Biochemist: A lone tryptophan sits in the largely helical site on our target, a bacteriophage protein from Burkholderiaceae. The binder is a nanobody, numbered sequentially along its chain.

Target sequence: MLPNRLNSRIADVICQTIAEERSAADTTSPAWRERCEVAQVAMFTDSDRRIFLSSIAHRRGEAAANALEQSADALRTQAIFKLARKPS

Starting nanobody: QVQLQESGGGLVQPGGSLRLSCAASGRTLSVYPSSWFRQAPGKEREFVATAFLFDDIAFYADSVQGRFTVSRDNAKNTVYLQMNSLKPEDTAVYYCAIGDSITDDSSSNYWGQGTQVTVSS

Computed backbone of the complex, before any changes:
Amino acid sequence: MLPNRLNSRIADVICQTIAEERSAADTTSPAWRERCEVAQVAMFTDSDRRIFLSSIAHRRGEAAANALEQSADALRTQAIFKLARKPS
Amino acid sequence: QVQLQESGGGLVQPGGSLRLSCAASGRTLSVYPSSWFRQAPGKEREFVATAFLFDDIAFYADSVQGRFTVSRDNAKNTVYLQMNSLKPEDTAVYYCAIGDSITDDSSSNYWGQGTQVTVSS
């Protein structure tokens, strides 16, 4: 089975984005840890994402899990738009 | 393409420790998150831990927080899961996965074969 090139490229864009943000971030801050958590969720498969977010909902409440998912979806959508603009 | 080899499982008494290893070949682990999942017989797979892109960033399931530590050795292209204070409920097959494939269906070939951990007195 061949890997899905688009999904692999989306993960690459997300990883590059986070690495670039790191160079200007306060990496000791809770905000930076949250940003990395958003990126991790954006890269999980749908089933793994559900498992992870269920744990967040139990520990921090459903509102926190929903906000995290929305942020991850935004990051994933941003990565898709970046790929759509690049020549292949 | 990517080959993963998990090792370090075994039989251990409650309160004991084990260190699992996940060695990769064919791909460099340092550019992607690497995750540990586990599955007990008759149960759904559950998330255990992620070693994120940066050595100082890791994520853990609530059930293992404070007892398990994930780390990586980029020179050896290997991810570790240090499991301390083990409990019978940690009994499962442990799998590592590379996060360079997001899709459920096409990413199954990035799973290792698993290593059995049994915690029993």

Structural biologist: Every structure and outcome here comes from computation, not measurement. Each mutant is compared with the working design, meaning the best so far.

Biochemist: Binder L53, in CDR2, rests against target C15. How does binding shift, if at all, with L53I?

Structural biologist: Predicted binding hardly shifts. Isoleucine meets the same cysteine, so one hydrophobic side chain seems to stand in for another of equal size. The working design keeps leucine.

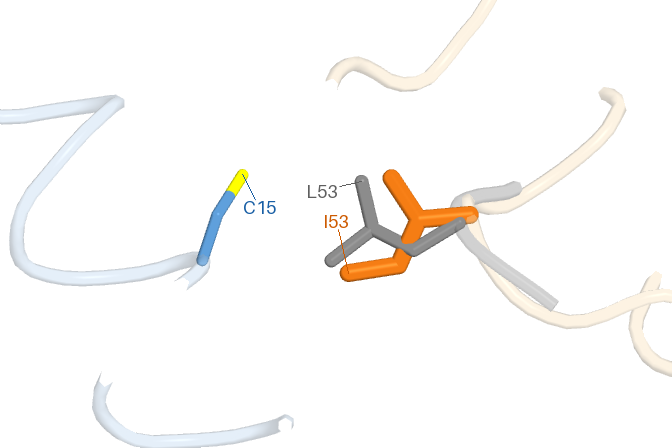
L53I beside target C15, with the old side chain gray, the new one orange and the target blue. Only one of the repeated predictions is pictured each time, with dashes for its possible hydrogen bonds; only those that persist from model to model count as bonds in the text.

Biochemist: Binder P33, in CDR1, lies against target M43. Is P33V a gain-of-affinity edit?

Structural biologist: No, it reduces predicted affinity. The mutant has no reliable pose, so its contacts can't be read. Proline's compact ring restricts the backbone and may hold the loop in a shape that suits this surface. Proline stays.

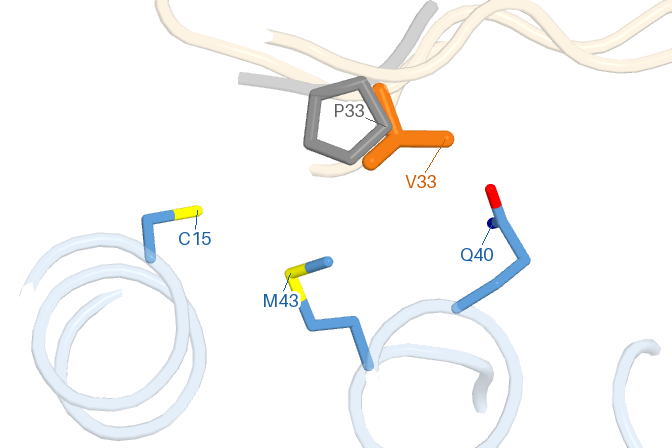
P33V with target C15, Q40 and M43.

Biochemist: Binder D104, in CDR3, has no consistent contact with the target. How does D104N change binding?

Structural biologist: It boosts predicted binding. Asparagine grazes target N4, R5 and T45. Such light contacts explain little, though removing a negative charge while keeping a polar group may help the loop approach. D104N enters the working design.

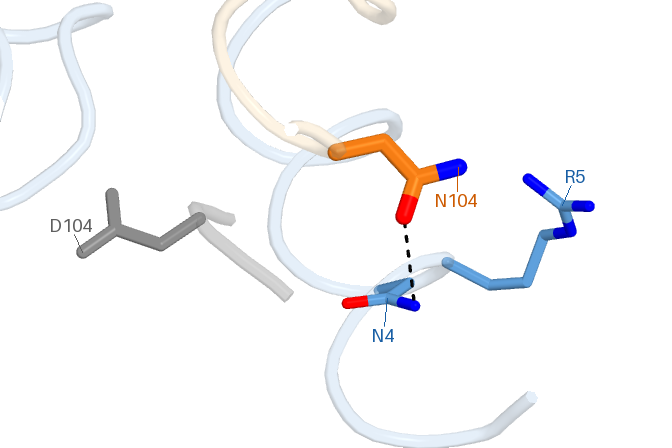
D104N near target N4 and R5, with the old binder laid onto the new pose.

Biochemist: In that background, binder L53 still meets target C15. Is L53I likely to reinforce the interaction?

Structural biologist: Yes, it is predicted to. Isoleucine keeps that contact, while binder R45, F54 and W111 gain packing against target I51, A19 and D48, respectively. The different branching may seat the whole nanobody better in this context, so an edit's effect can depend on the rest of the sequence. L53I is carried forward.

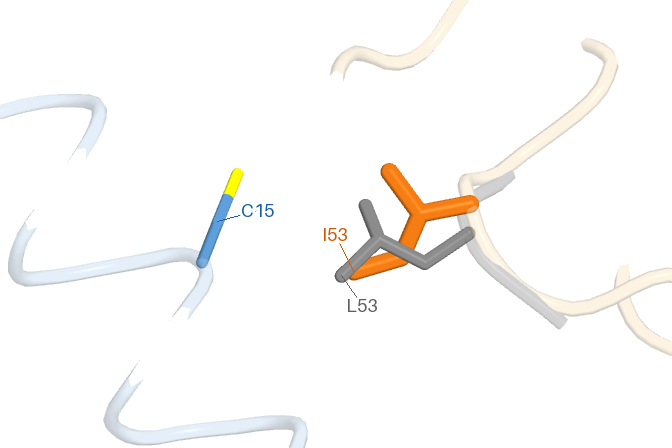
L53I beside target C15.

Biochemist: Binder T103, in CDR3, sits against target N7 and S8. Should I expect T103S to boost binding?

Structural biologist: No, expect about the same binding. Serine only brushes target N4, which suggests that threonine's methyl group and its packing contribute little. The working design is unchanged.

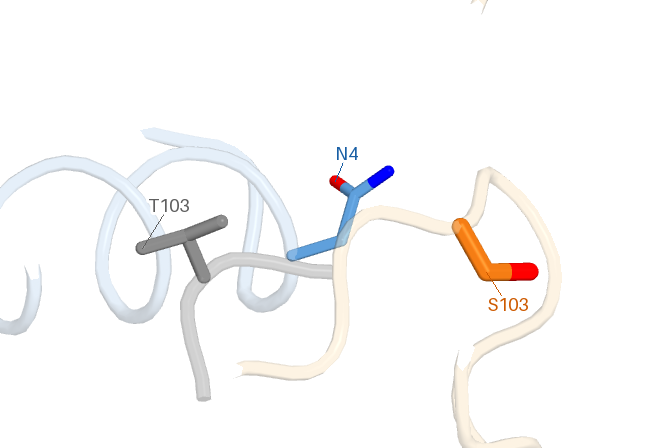
T103S near target N4, with the old binder laid onto the new pose.

Biochemist: Binder F59, in CDR2, covers target C36 and E37. Which way, if any, does binding shift with F59E?

Structural biologist: Sharply downward, in the prediction. Glutamate forms salt bridges with target R33, R59 and R60, but also sits close to the negative target E37. Elsewhere, binder F52 loses target M43 and binder F54 loses target C36. The new bridges apparently can't repay the charge repulsion and lost aromatic packing, so phenylalanine stays.

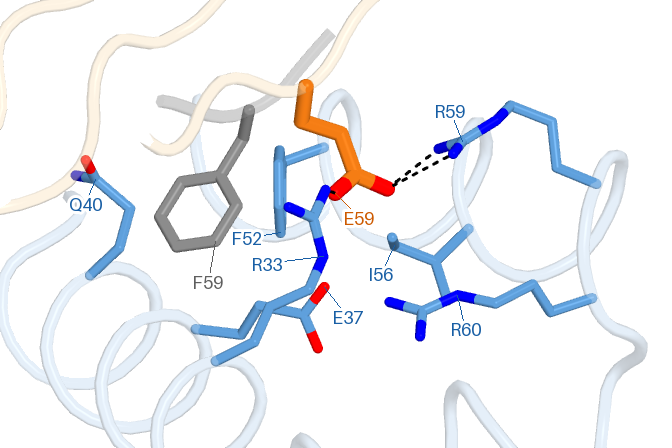
F59E among target R33, E37, F52, R59 and R60.

Biochemist: Binder S35, in CDR1, touches target F44. Does S35Y gain affinity?

Structural biologist: No, modelled affinity falls. Tyrosine still meets target F44, and binder T50 gains a hydrogen bond to target Q40, but binder F37 loses target F44 and I51, and binder P33 loses target Q40. The large ring probably crowds its neighbours away from their partners. We keep serine.

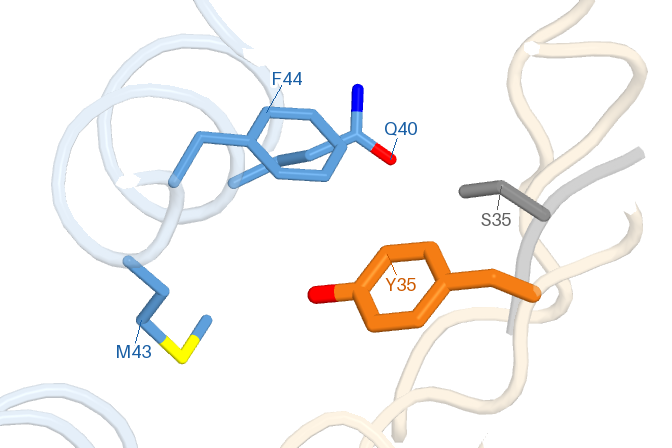
S35Y with target Q40, M43 and F44.

Biochemist: Take that same serine against target F44. Briefly, what does S35G do to binding?

Structural biologist: It severely erodes predicted binding, and no trustworthy pose emerges. Glycine removes the side chain and may loosen the backbone. Together with the tyrosine result, that suggests a space suited to a small side chain. Serine remains.

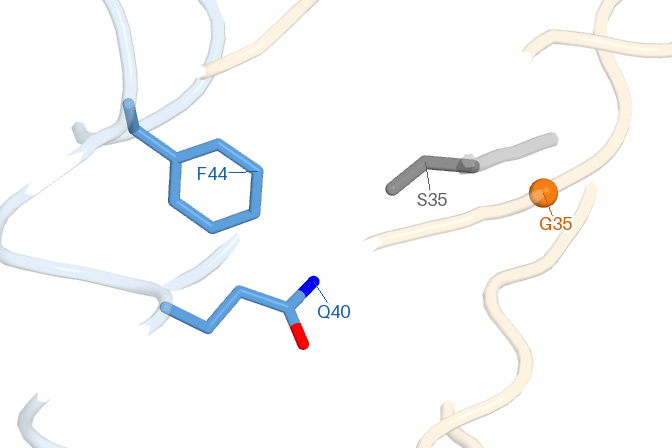
S35G with target Q40 and F44.

Biochemist: Binder S101, in CDR3, skims target F44, T45 and D48. Is the interaction likely to be reinforced by S101G?

Structural biologist: Yes, the model has it reinforced. The pose moves, leaving glycine in light contact with target N7 and A11. Binder T50 gains packing with target Q40, binder F52 with target I18, and binder I102 with target S8. Glycine may permit a loop shape that lets other residues settle closer. S101G joins the working design.

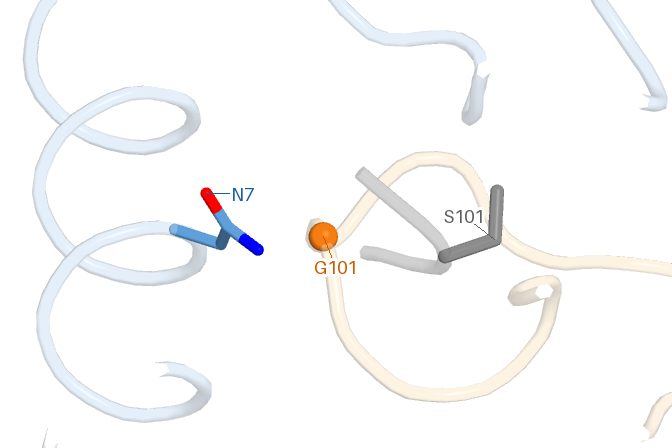
S101G near target N7, with the old binder laid onto the new pose.

Biochemist: Binder G101 now just reaches target N7 and A11. Should I expect a boost from G101A?

Structural biologist: No, expect a decline. Alanine finds no lasting contact, and the packing of binder T50 with target Q40 and binder F52 with target I18 disappears. Since both alanine and serine trail glycine, even a small side chain seems to hinder this arrangement. Glycine stays.

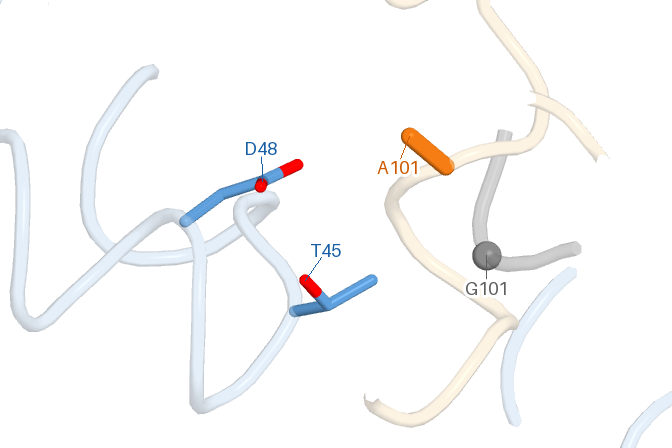
G101A with target T45 and D48, the old binder laid onto the new pose.

Biochemist: Binder P33 still lies against target M43. How does binding shift, if at all, with P33W?

Structural biologist: Computed binding shifts far downward. Tryptophan only grazes target Q40 and M43, the nanobody repositions, and binder F52 loses target I18. With valine also unfavorable, proline's particular shape probably matters more than hydrophobic bulk. The edit is dropped.

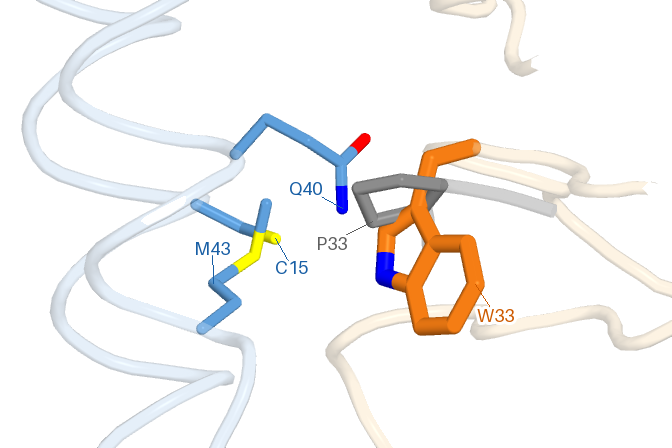
P33W with target C15, Q40 and M43.

Biochemist: Binder F52, in CDR2, nestles among target I18, C36, A39 and Q40. Is F52Y a gain-of-affinity edit?

Structural biologist: No, it greatly reduces predicted affinity. In an altered pose, tyrosine meets target C36, E37 and Q40, while binder F54 and I57 both lose target C36. The added hydroxyl may fit poorly in this snug, largely nonpolar spot and displace the loop. Phenylalanine is retained.

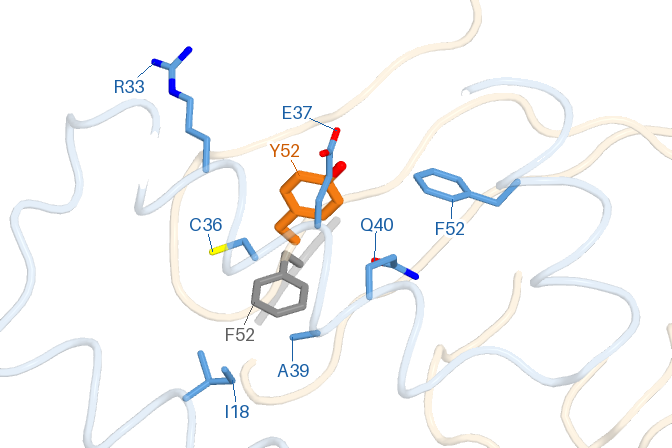
F52Y among target I18, C36, E37, A39 and Q40.

Biochemist: Binder D100, in CDR3, lightly touches target N7, S8 and A11. In short, how does D100L change binding?

Structural biologist: It erodes predicted binding badly. Leucine has no stable target contact. Binder N109 gains a hydrogen bond to target D48, but binder D56 loses its salt bridge to target R22, and binder I102 and N104 lose packing. Aspartate may help organize CDR3, although the contacts don't establish that. It stays.

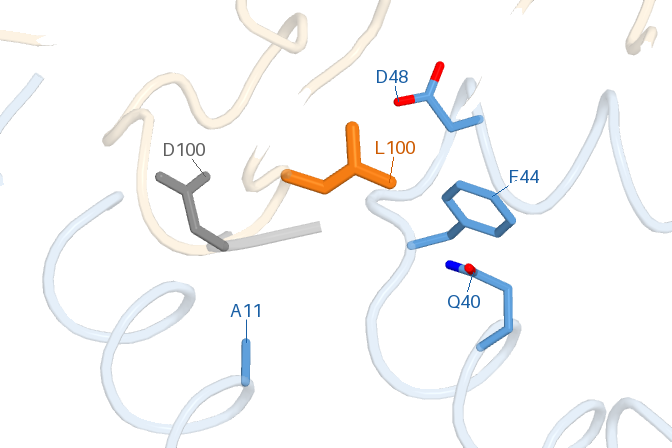
D100L with target A11, Q40, F44 and D48.

Biochemist: Binder A97, at the base of CDR3, scarcely reaches target D48. Is A97R likely to reinforce the interaction?

Structural biologist: Yes, reinforcement is predicted. Arginine forms a salt bridge with target D48, and binder W111 gains packing with target I51, though binder N104 loses target T45. The long, positive side chain probably makes use of a charge that alanine leaves unpaired. A97R goes into the working design.

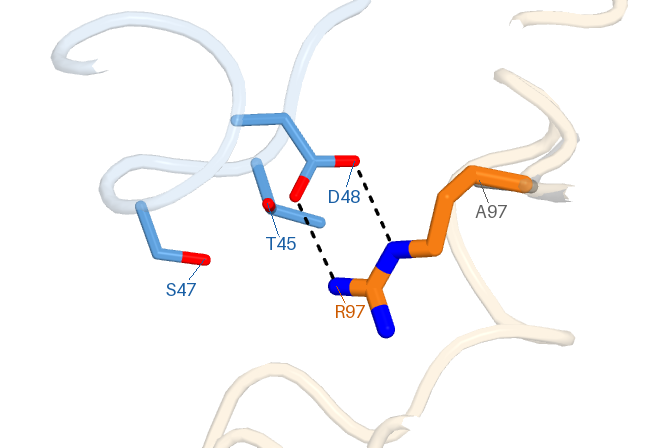
A97R with target T45, S47 and D48.

Biochemist: With binder R97 paired to target D48, should I expect R97K to boost binding?

Structural biologist: No, expect weaker binding. Lysine keeps the salt bridge and lies against that aspartate, but binder W111 loses target I51. Charge alone seems insufficient, and arginine's reach and flat end group may support the neighbouring packing. We keep arginine.

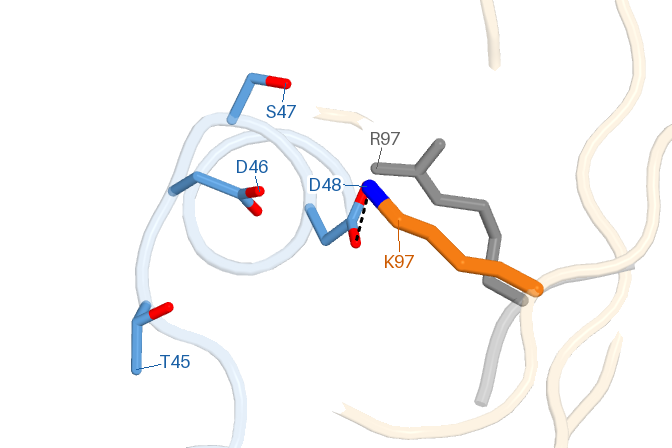
R97K with target T45, D46, S47 and D48.

Biochemist: Binder D56, in CDR2, now makes only glancing contact with target R22 and T27. Does binding shift with D56Y?

Structural biologist: Not appreciably, in the prediction. Tyrosine hydrogen-bonds to target R22 and W32 and leans on target T27, while binder F54 loses target A19. The gains and the loss may roughly cancel, and the edit isn't adopted.

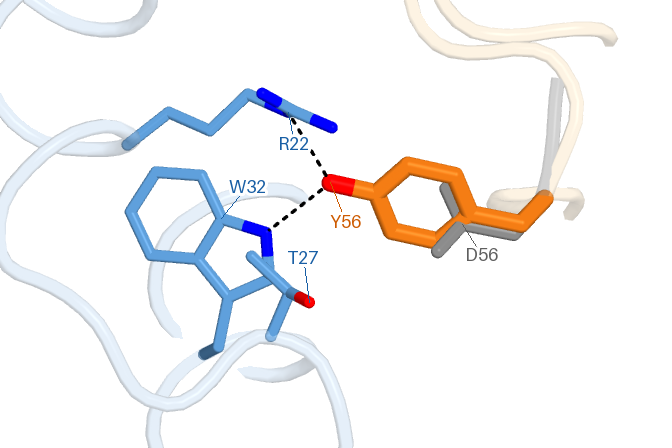
D56Y with target R22, T27 and W32.

Biochemist: Binder F52 currently sits against target C36, A39 and Q40. Does F52Q gain affinity?

Structural biologist: No, computed affinity drops. Glutamine touches target C36 and hydrogen-bonds to its backbone, and binder D55 gains polar contacts with target R22 and W32. However, binder I53 loses target C15, and binder F54 loses target W32 and C36. As with tyrosine, a polar group here seems to disturb the surrounding hydrophobic cluster. Phenylalanine stays.

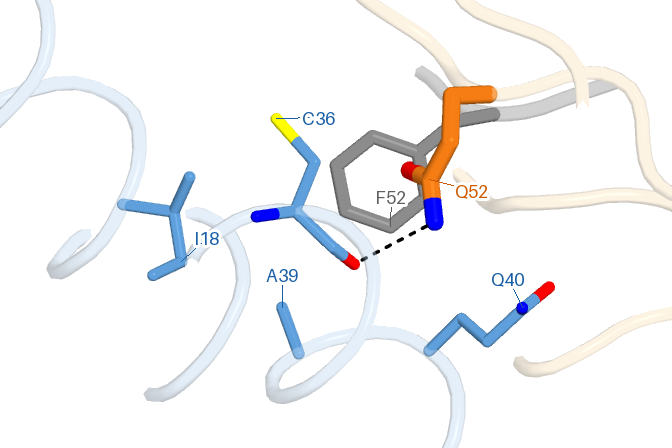
F52Q among target I18, C36, A39 and Q40.

Biochemist: Which design comes out best overall?

Structural biologist: The one carrying L53I, A97R, S101G and D104N. Its predicted binding is far better than the starting nanobody's, and its interface is modelled with confidence.

Final sequence: QVQLQESGGGLVQPGGSLRLSCAASGRTLSVYPSSWFRQAPGKEREFVATAFIFDDIAFYADSVQGRFTVSRDNAKNTVYLQMNSLKPEDTAVYYCRIGDGITNDSSSNYWGQGTQVTVSS

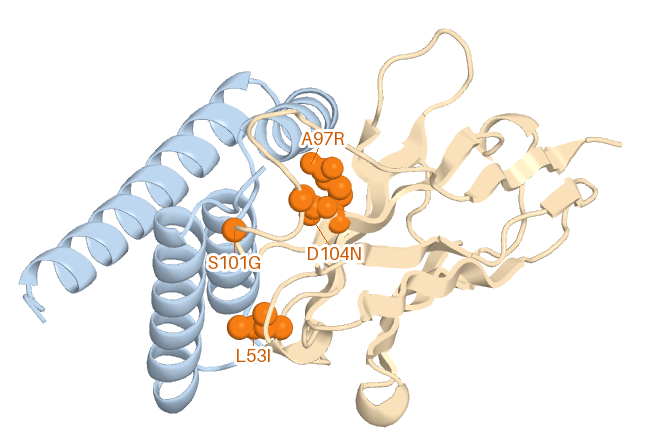
The whole final complex, with the target pale blue, the binder pale orange and the side chains that differ from the start as orange spheres.

Biochemist: So what does this target want from a binder?

Structural biologist: The predictions favor a hydrophobic CDR2 gathered around target C36, which binder F52, F54, I57 and F59 all touch. Binder F54 also reaches target I18 and W32, and binder I53 meets target C15. Phenylalanine beats the more polar replacements tried at binder positions 52 and 59, even those that add hydrogen bonds or salt bridges.

On the neighbouring patch, they favor arginine at binder 97 to pair with target D48, with binder F37 and W111 against target I51. Binder Y32 hydrogen-bonds to target D12, and binder D62 forms a salt bridge with target R59, though no mutant tests those two.

Elsewhere on the binder, they favor residues that probably set the shape: proline at 33, a small serine at 35, aspartate at 100, glycine at 101 and neutral asparagine at 104. Positions 56 and 103 tolerate the single edit tried at each. The things to avoid, by these predictions, are bulk at 33 or 35, glycine at 35, leucine at 100, a side chain at 101, added polarity at 52, and a negative charge at 59 beside target E37.